# Reading side-chain edits in a minibinder for a DUF1878 protein

The target is a DUF1878 family protein from Peribacillus, or possibly one domain of it.

Target sequence: MNQEEKIKELEYELFLLKHAFFKLQASMAPNLKSRYYELLSHGFTEQEVSELDRFFMWVYGTKNYPTKEEMRKKMADIKNMEMEELHIASVKKILLAYQADGVFPVIDFILEDFQNVDVNTEK

Starting binder, 79 residues: PTPEERAIAGFRQALQALRAKVEAASGDELIELKKQLKEVMMAIMEVYAENPGSDLEIYVALLESAQDSINLADRKLAQ

Backbone model:
């Protein structure tokens, strides 16, 4: 098997694994709060994750905590989306997943402005 | 070494020492160690803020190392 064929087989295996994982998650852990799960679920690229992580480091260093609207705008910009295409509930779900992972303590302060956001709504 | 390089080396040493303490500790010691680990994490972020052109991956690795020790403390506390 040459390198191209090995790559294609690995890509197909990854596709199968991702679909099985998401089905397992929906069945057995519907309330999973995992940073990498949520990033995968929203299709973040490596560059987009790096930009988001860098933003969280910048927020802490400057103490310039975003409002929920500013956080939504920033995340949409990173994803190259219009802000209206990224629901505030999705923004909060991603932040909650980051909070659960614990690696960026700044998330606790950002989430203070999200107290009234319902993660079970898309509006 | 630059002041940033000295700080990074100091964080690695502190996290290594705190990890060993978490591995040996029980009860209320673990609660205090988690507090110390969180303080180190805040200091790591402060150093990055002073050096924003620096390699993000180095700082994220330090934060992940600290959080791994916090997670170990939590697992031990749950026992």
């Amino acid at each position: 098997m040459n390198q191209e064929e090995k790559i294609k087989e690995l890509e197909y295996e990854l596709f199968l694994l991702k679909h099985a994982f998401f089905k397992l998650q929906a069945s057995m852990a519907p309330n999973l709060k995992s940073r990498y799960y949520e990033l995968l679920s929203h299709g973040f690229t490596e560059q987009e994750v790096s930009e988001l992580d860098r933003f969280f480091m910048w927020v802490y260093g400057t103490k310039n905590y975003p409002t929920k609207e500013e956080m939504r705008k920033k995340m949409a910009d990173i994803k190259n989306m219009e802000m209206e295409e990224l629901h505030i509930a999705s923004v909060k779900k991603i932040l909650l997943a980051y909070q659960a992972d614990g690696v960026f303590p700044v998330i606790d302060f950002i989430l203070e402005d999200f107290q009234n956001v319902d993660v079970n709504t898309e509006k | 070494p630059t002041p940033e390089e000295r700080a990074i080396a100091g964080f690695r040493q502190a996290l290594q020492a705190l990890r060993a303490k978490v591995e040996a500790a029980s009860g209320d010691e673990l609660i205090e160690l988690k507090k110390q680990l969180k303080e180190v994490m805040m200091a790591i972020m402060e150093v990055y803020a002073e050096n924003p052109g620096s390699d993000l991956e180095i700082y994220v690795a330090l934060l992940e190392s600290a959080q791994d020790s916090i997670n170990l403390a939590d697992r031990k506390l749950a026992q």

The target's site is largely helical. Its M57, Y60, G61 and P105, with loop residues G102, V103 and F104, offer a mostly nonpolar surface, accompanied by polar residues including R35, Y36, E46, D53, R54 and D101. The binder meets it with helices 2 and 3.

All structures and outcomes here come from computational prediction, and none is measured. Each trial is compared with the parent, the best design so far, beginning with the starting binder.

## Trial 1: V60D

Is V60D predicted to make a weaker or stronger partner for the target?

Result: Weaker, it appears. The binder's V60, on helix 3, grazes target R35, V103 and F104. The variant has no reliable placement, so we can only infer that a carboxylate is costly beside the nonpolar loop residues.

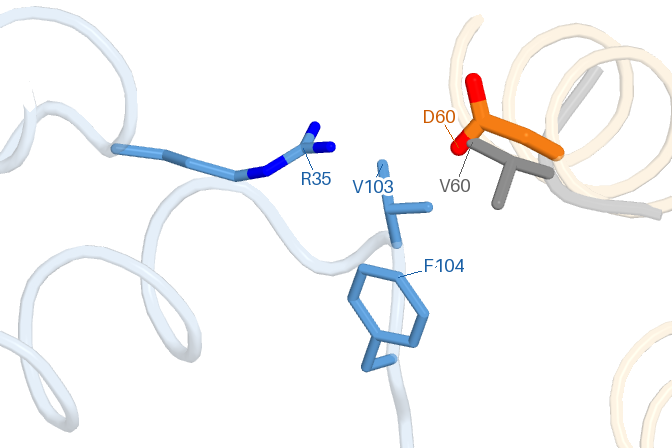
V60D laid onto the parent's pose, with the old side chain gray, the new one orange, and target R35, V103 and F104 blue. The close-ups each come from a single predicted structure, whose polar contacts are dashed; the description keeps to bonds found in a majority of the models.

## Trial 2: Y59M+L63A

Suppose a colleague expects Y59M+L63A to bind more poorly. Does the prediction agree?

Result: Yes. On binder helix 3, Y59 only brushes target M57, while L63 rests against target M57, V103 and F104. No dependable complex emerges. Alanine removes much of leucine's nonpolar surface, but this pair cannot separate the edits.

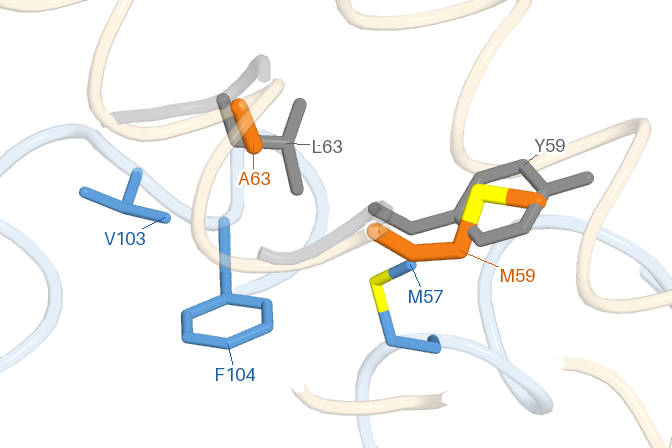
Y59M+L63A beside target M57, V103 and F104.

## Trial 3: Q67K

Is Q67K expected to enhance or reduce affinity?

Result: It is expected to reduce it. The binder's Q67, on helix 3, lies against target D101, G102 and V103. Lysine might seem suited to the acidic D101, but the variant's position is uncertain, leaving the loss unexplained.

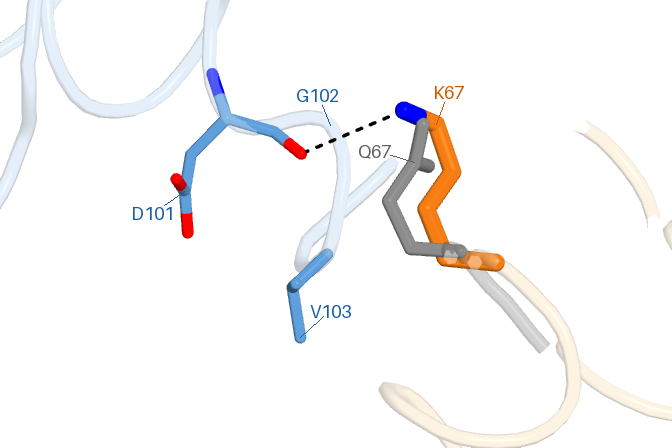
Q67K beside target D101, G102 and V103.

## Trial 4: M41L

Does M41L give better predicted affinity than the parent has?

Result: No, poorer. From helix 2, the binder's M41 reaches target V103 and P105. The leucine variant cannot be placed reliably. Both residues are nonpolar, so methionine's reach and flexibility may be what matters.

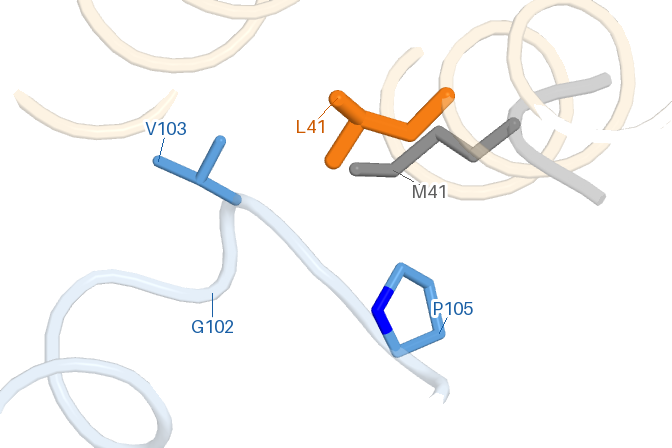
M41L beside target G102, V103 and P105.

## Trial 5: M42I+E46Y

Is M42I+E46Y modelled as a weaker or stronger partner?

Result: Weaker. On binder helix 2, M42 contacts target Y60 and P105, and E46 hydrogen-bonds to that tyrosine. The new arrangement is unresolved. Losing the carboxylate or putting branched isoleucine in a helix could each contribute.

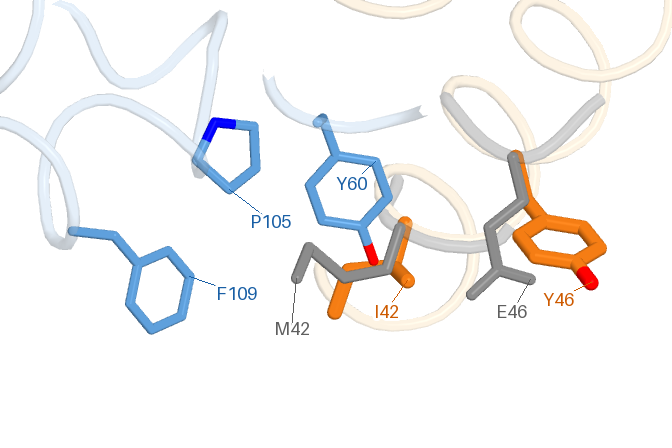
M42I+E46Y beside target Y60, P105 and F109.

## Trial 6: V60L+Q67Y

Would the prediction support a claim that V60L+Q67Y binds more poorly?

Result: It would. The binder's V60 and Q67 both border target V103, and both edits add bulk. Crowding at the loop is plausible, though there is no trustworthy pose to confirm it.

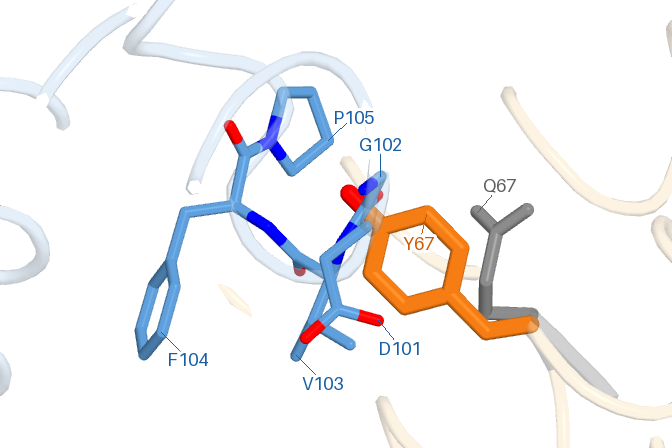
Q67Y laid onto the parent's pose, beside target D101, G102, V103, F104 and P105.

## Trial 7: M42Y+E57R

Should we expect M42Y+E57R to raise or lower affinity?

Result: It is expected to raise it, and this variant becomes the parent. The binder's Y42 keeps methionine's partners, target Y60 and P105. Binder position 57, on helix 3, makes no consistent contact before or after. An aromatic surface or the charge reversal might help, but the contacts do not say which.

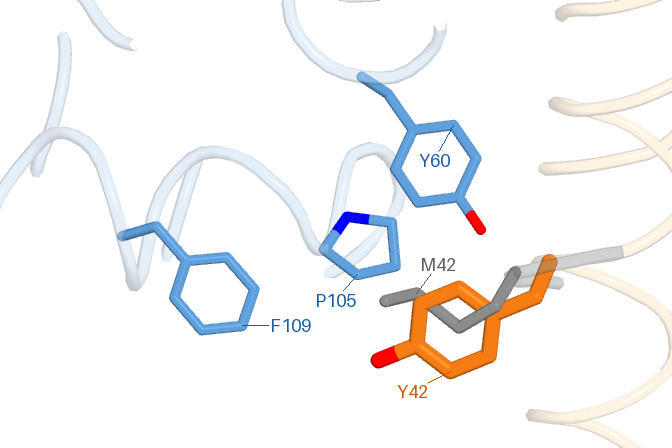
M42Y beside target Y60, P105 and F109.

## Trial 8: M45V+L56Y

Does M45V+L56Y improve on the parent's computed affinity?

Result: No, it falls. The binder's M45, on helix 2, sits against target M57, Y60 and P105, while its L56, on helix 3, meets target S50, D53 and R54. With the variant's placement uncertain, valine could be too short, tyrosine too bulky, or both.

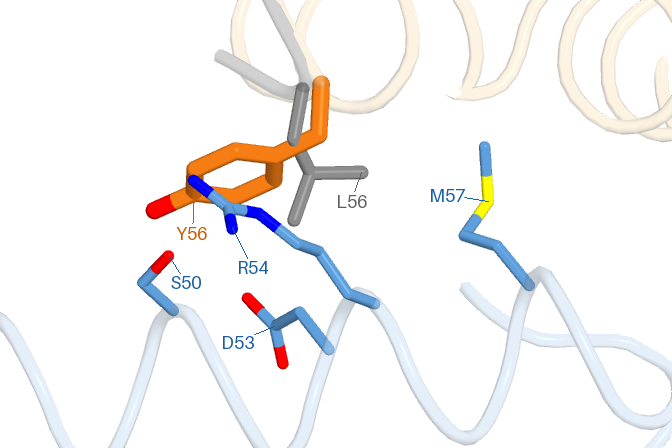
L56Y beside target S50, D53, R54 and M57.

## Trial 9: Q67Y

Is Q67Y alone predicted to make a weaker or stronger partner?

Result: Far weaker. The binder's Q67 lies along target G102 and V103, and tyrosine leaves no convincing bound arrangement. Since glycine exposes the target's backbone, a rigid ring may find no pocket here.

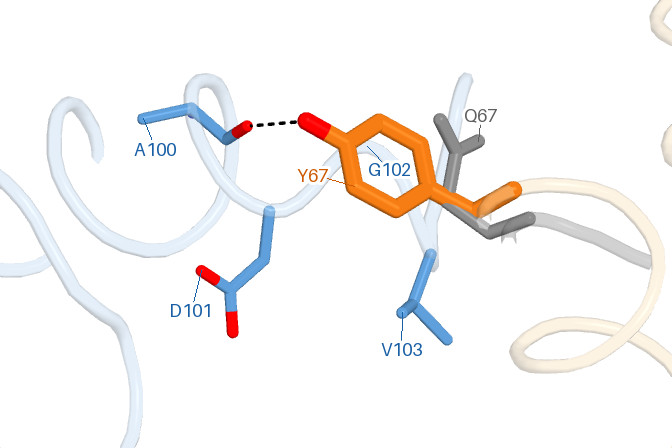
Q67Y beside target A100, D101, G102 and V103.

## Trial 10: M45F

If your neighbour says M45F binds more poorly, does the prediction agree?

Result: Yes. The binder's F45 retains target M57, Y60 and P105 and adds F104, and binder L56 gains target M57. However, binder M41, E46 and L63 lose their packing against target P105, Y60 and F104, respectively. The ring seems to fit at the expense of other side chains.

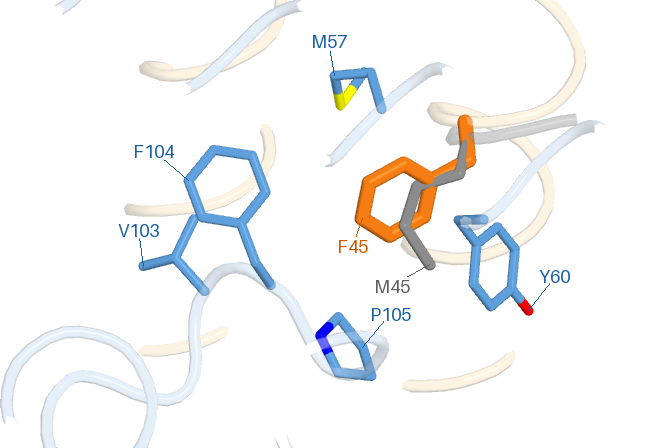
M45F beside target M57, Y60, V103, F104 and P105.

## Trial 11: Y59M

Is Y59M alone expected to enhance or reduce affinity?

Result: Neither, and the parent stays. Either side chain only skims target M57. Binder V60 gains packing against target F104, while binder Q67 loses target V103. This tolerance points to L63A as the likelier cause in trial 2, although the parent differs.

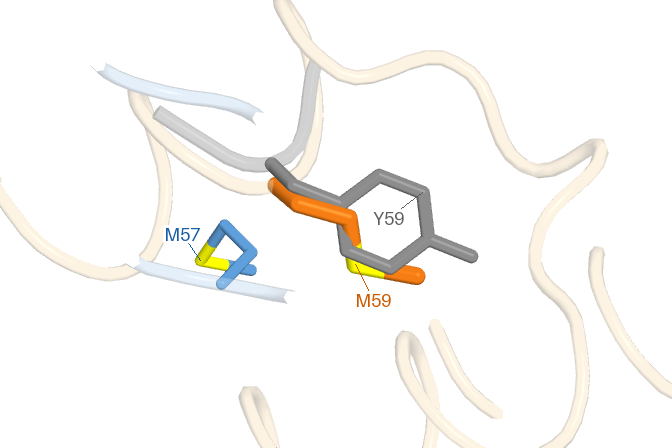
Y59M beside target M57.

## Trial 12: Y42S

Does Y42S give better predicted affinity?

Result: No, about equal, so Y42 stays. Serine gives up target P105 and scarcely reaches target Y60, and binder L63 loses target F104. The ring is apparently dispensable, which cautions against crediting it for trial 7.

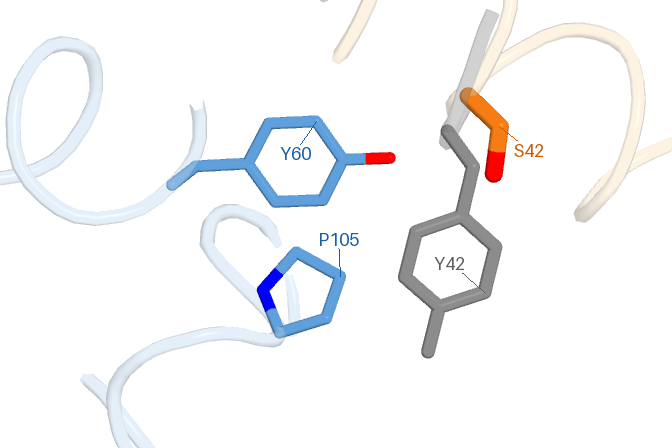
Y42S beside target Y60 and P105.

## Trial 13: E46D

Is the E46D binder modelled as a weaker or stronger partner?

Result: Stronger, and it becomes the parent. In the previous parent, binder E46 merely leans on target Y60; D46 also hydrogen-bonds to it. The shorter side chain may position the carboxylate better, outweighing the contacts that binder L56 and L63 lose with target S50 and F104.

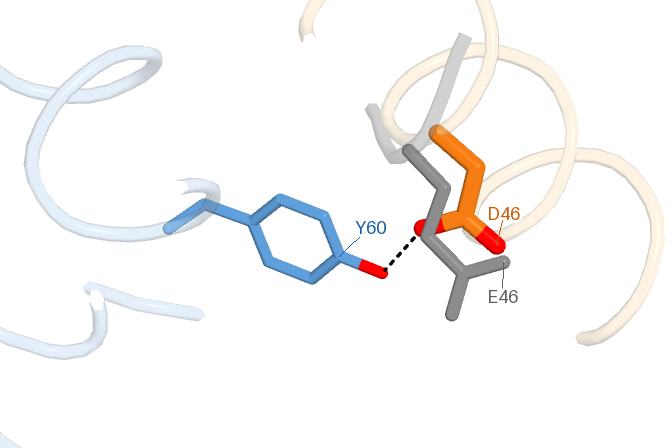
Binder E46D beside target Y60.

## Trial 14: Y42V+R57H

A colleague thinks Y42V+R57H binds more poorly. Is that the prediction?

Result: No, predicted binding is comparable, and the parent stays. Binder V42 loses target P105 and only grazes target Y60, while binder H57 comes faintly into contact with target E46 and S50. Neither residue introduced in trial 7 appears essential here.

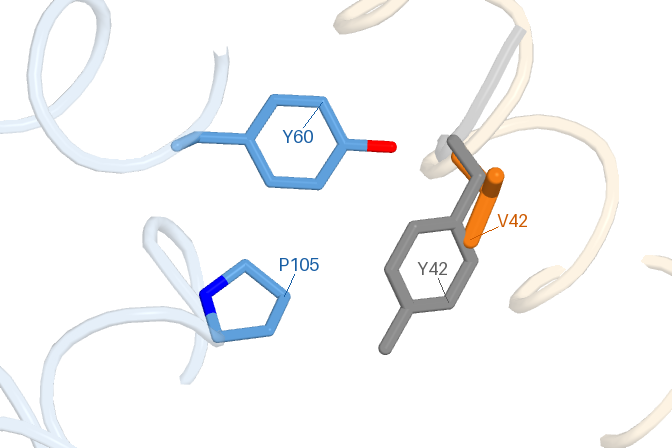
Y42V beside target Y60 and P105.

## Trial 15: A49L

Should we expect A49L to raise or lower affinity?

Result: It is expected to raise it, and the edit is carried forward. On binder helix 2, A49 hardly reaches target G61, whereas leucine settles against target M57, Y60 and G61, plausibly filling unused nonpolar space.

Elsewhere, binder R57 gains a salt bridge to target E46, and binder L56 and E64 gain packing against target M57 and Y36. Binder D46, L63 and E64 lose packing against target Y60, M57 and V103, respectively, so the effect may extend beyond one side chain.

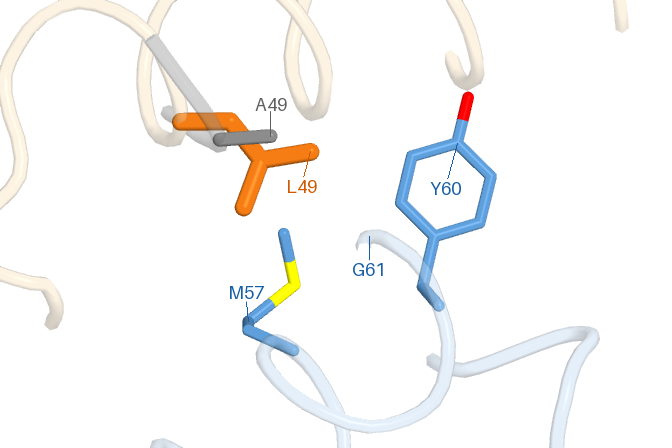
A49L beside target M57, Y60 and G61.

## Trial 16: D46F+V60E

Does D46F+V60E improve computed affinity?

Result: No, it is far poorer, with no credible pose. Phenylalanine cannot make binder D46's hydrogen bond to target Y60. Binder E60 would bring negative charge near target D53, V103 and F104, recalling V60D. Either edit could be responsible.

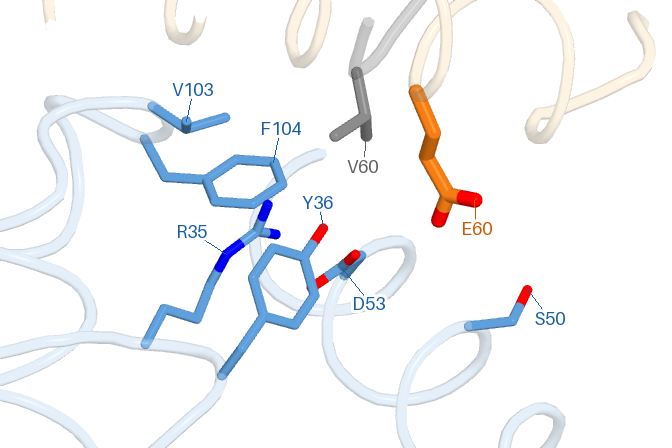
V60E beside target R35, Y36, D53, V103 and F104.

## Trial 17: L56Y+Q67M

Is L56Y+Q67M predicted to make a weaker or stronger partner?

Result: Far weaker. Binder Y56 keeps target D53 and R54 but trades M57 for S50, and binder L49 also loses target M57. Binder M67 keeps target G102 and adds V103. Uncovering the target's methionine may be costly, though neither edit is isolated.

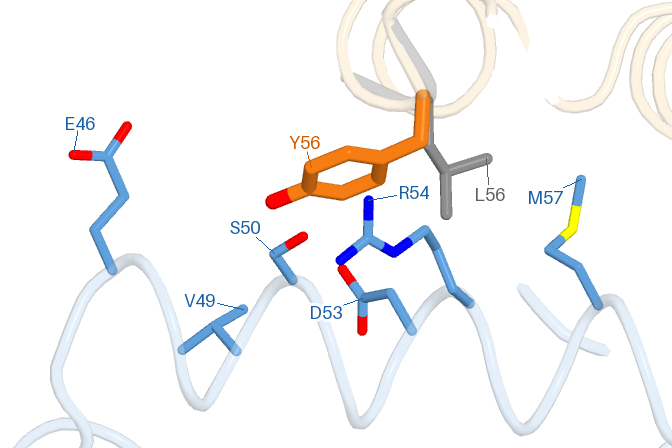
L56Y beside target S50, D53, R54 and M57.

## Trial 18: L56K+Q67S

Would the prediction support a claim that L56K+Q67S binds more poorly?

Result: Yes, by a wide margin, and the complex is unresolved. Lysine puts a charge where binder L56 meets target D53, R54 and M57, while serine may fall short of target G102. Their separate effects are unknown.

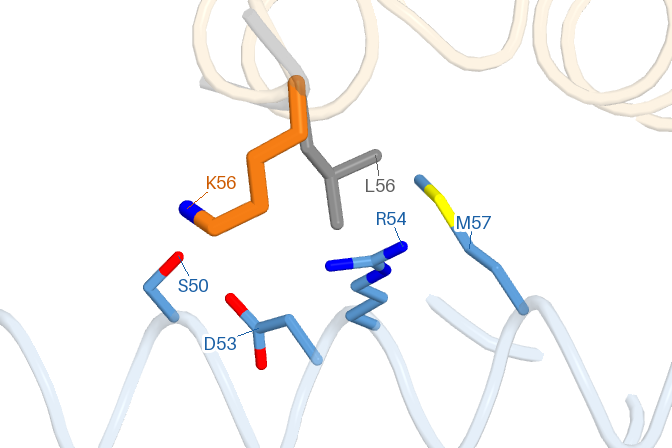
L56K beside target S50, D53, R54 and M57.

## Trial 19: L49M+Q67H

Is L49M+Q67H expected to enhance or reduce affinity?

Result: It is expected to reduce it. Binder M49 retains target M57, Y60 and G61. Binder H67 keeps target G102 and adds contact with D101, including a hydrogen bond to its backbone. These contacts do not explain the decline.

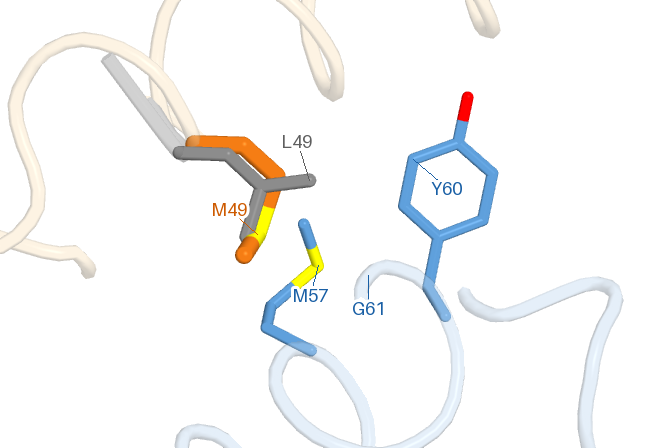
L49M beside target M57, Y60 and G61.

## What this target wants

The best design is the trial 15 variant, carrying M42Y+E46D+A49L+E57R. It ranks far above the start, with a confidently predicted interface.

Final sequence: PTPEERAIAGFRQALQALRAKVEAASGDELIELKKQLKEVMYAIMDVYLENPGSDLRIYVALLESAQDSINLADRKLAQ

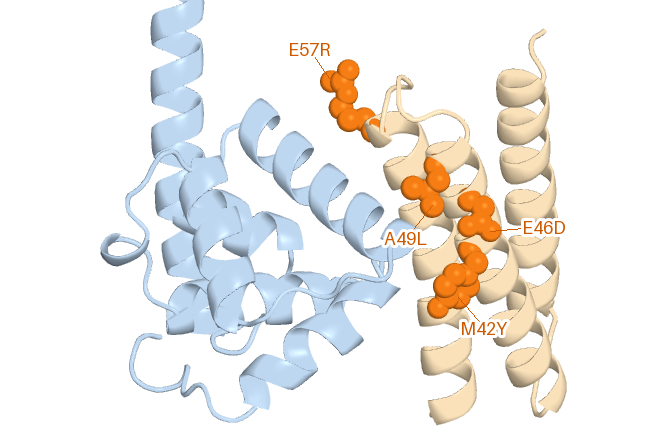
The final complex, with the target pale blue, the binder pale orange, and the M42Y+E46D+A49L+E57R side chains as orange spheres.

The predictions favor nonpolar, nonaromatic side chains at binder M41, M45, L49, L56 and probably L63, covering target M57, Y60, G61, V103 and P105. They also favor a short hydrogen-bond acceptor, binder D46, facing target Y60, and glutamine at binder 67 beside target G102.

Binder Y48 contacts target M57, and binder E64 forms a salt bridge with target R35 and a hydrogen bond with target Y36, but neither position is tested. Binder positions 42, 57 and 59 appear more tolerant, although that evidence predates the salt bridge from binder R57.

In the binder, the predictions disfavor negative charge at 60, leucine at 41, phenylalanine at 45, and lysine or tyrosine at 67. Aromatics at 46 and tyrosine or lysine at 56 also look unfavorable, though only paired edits test them.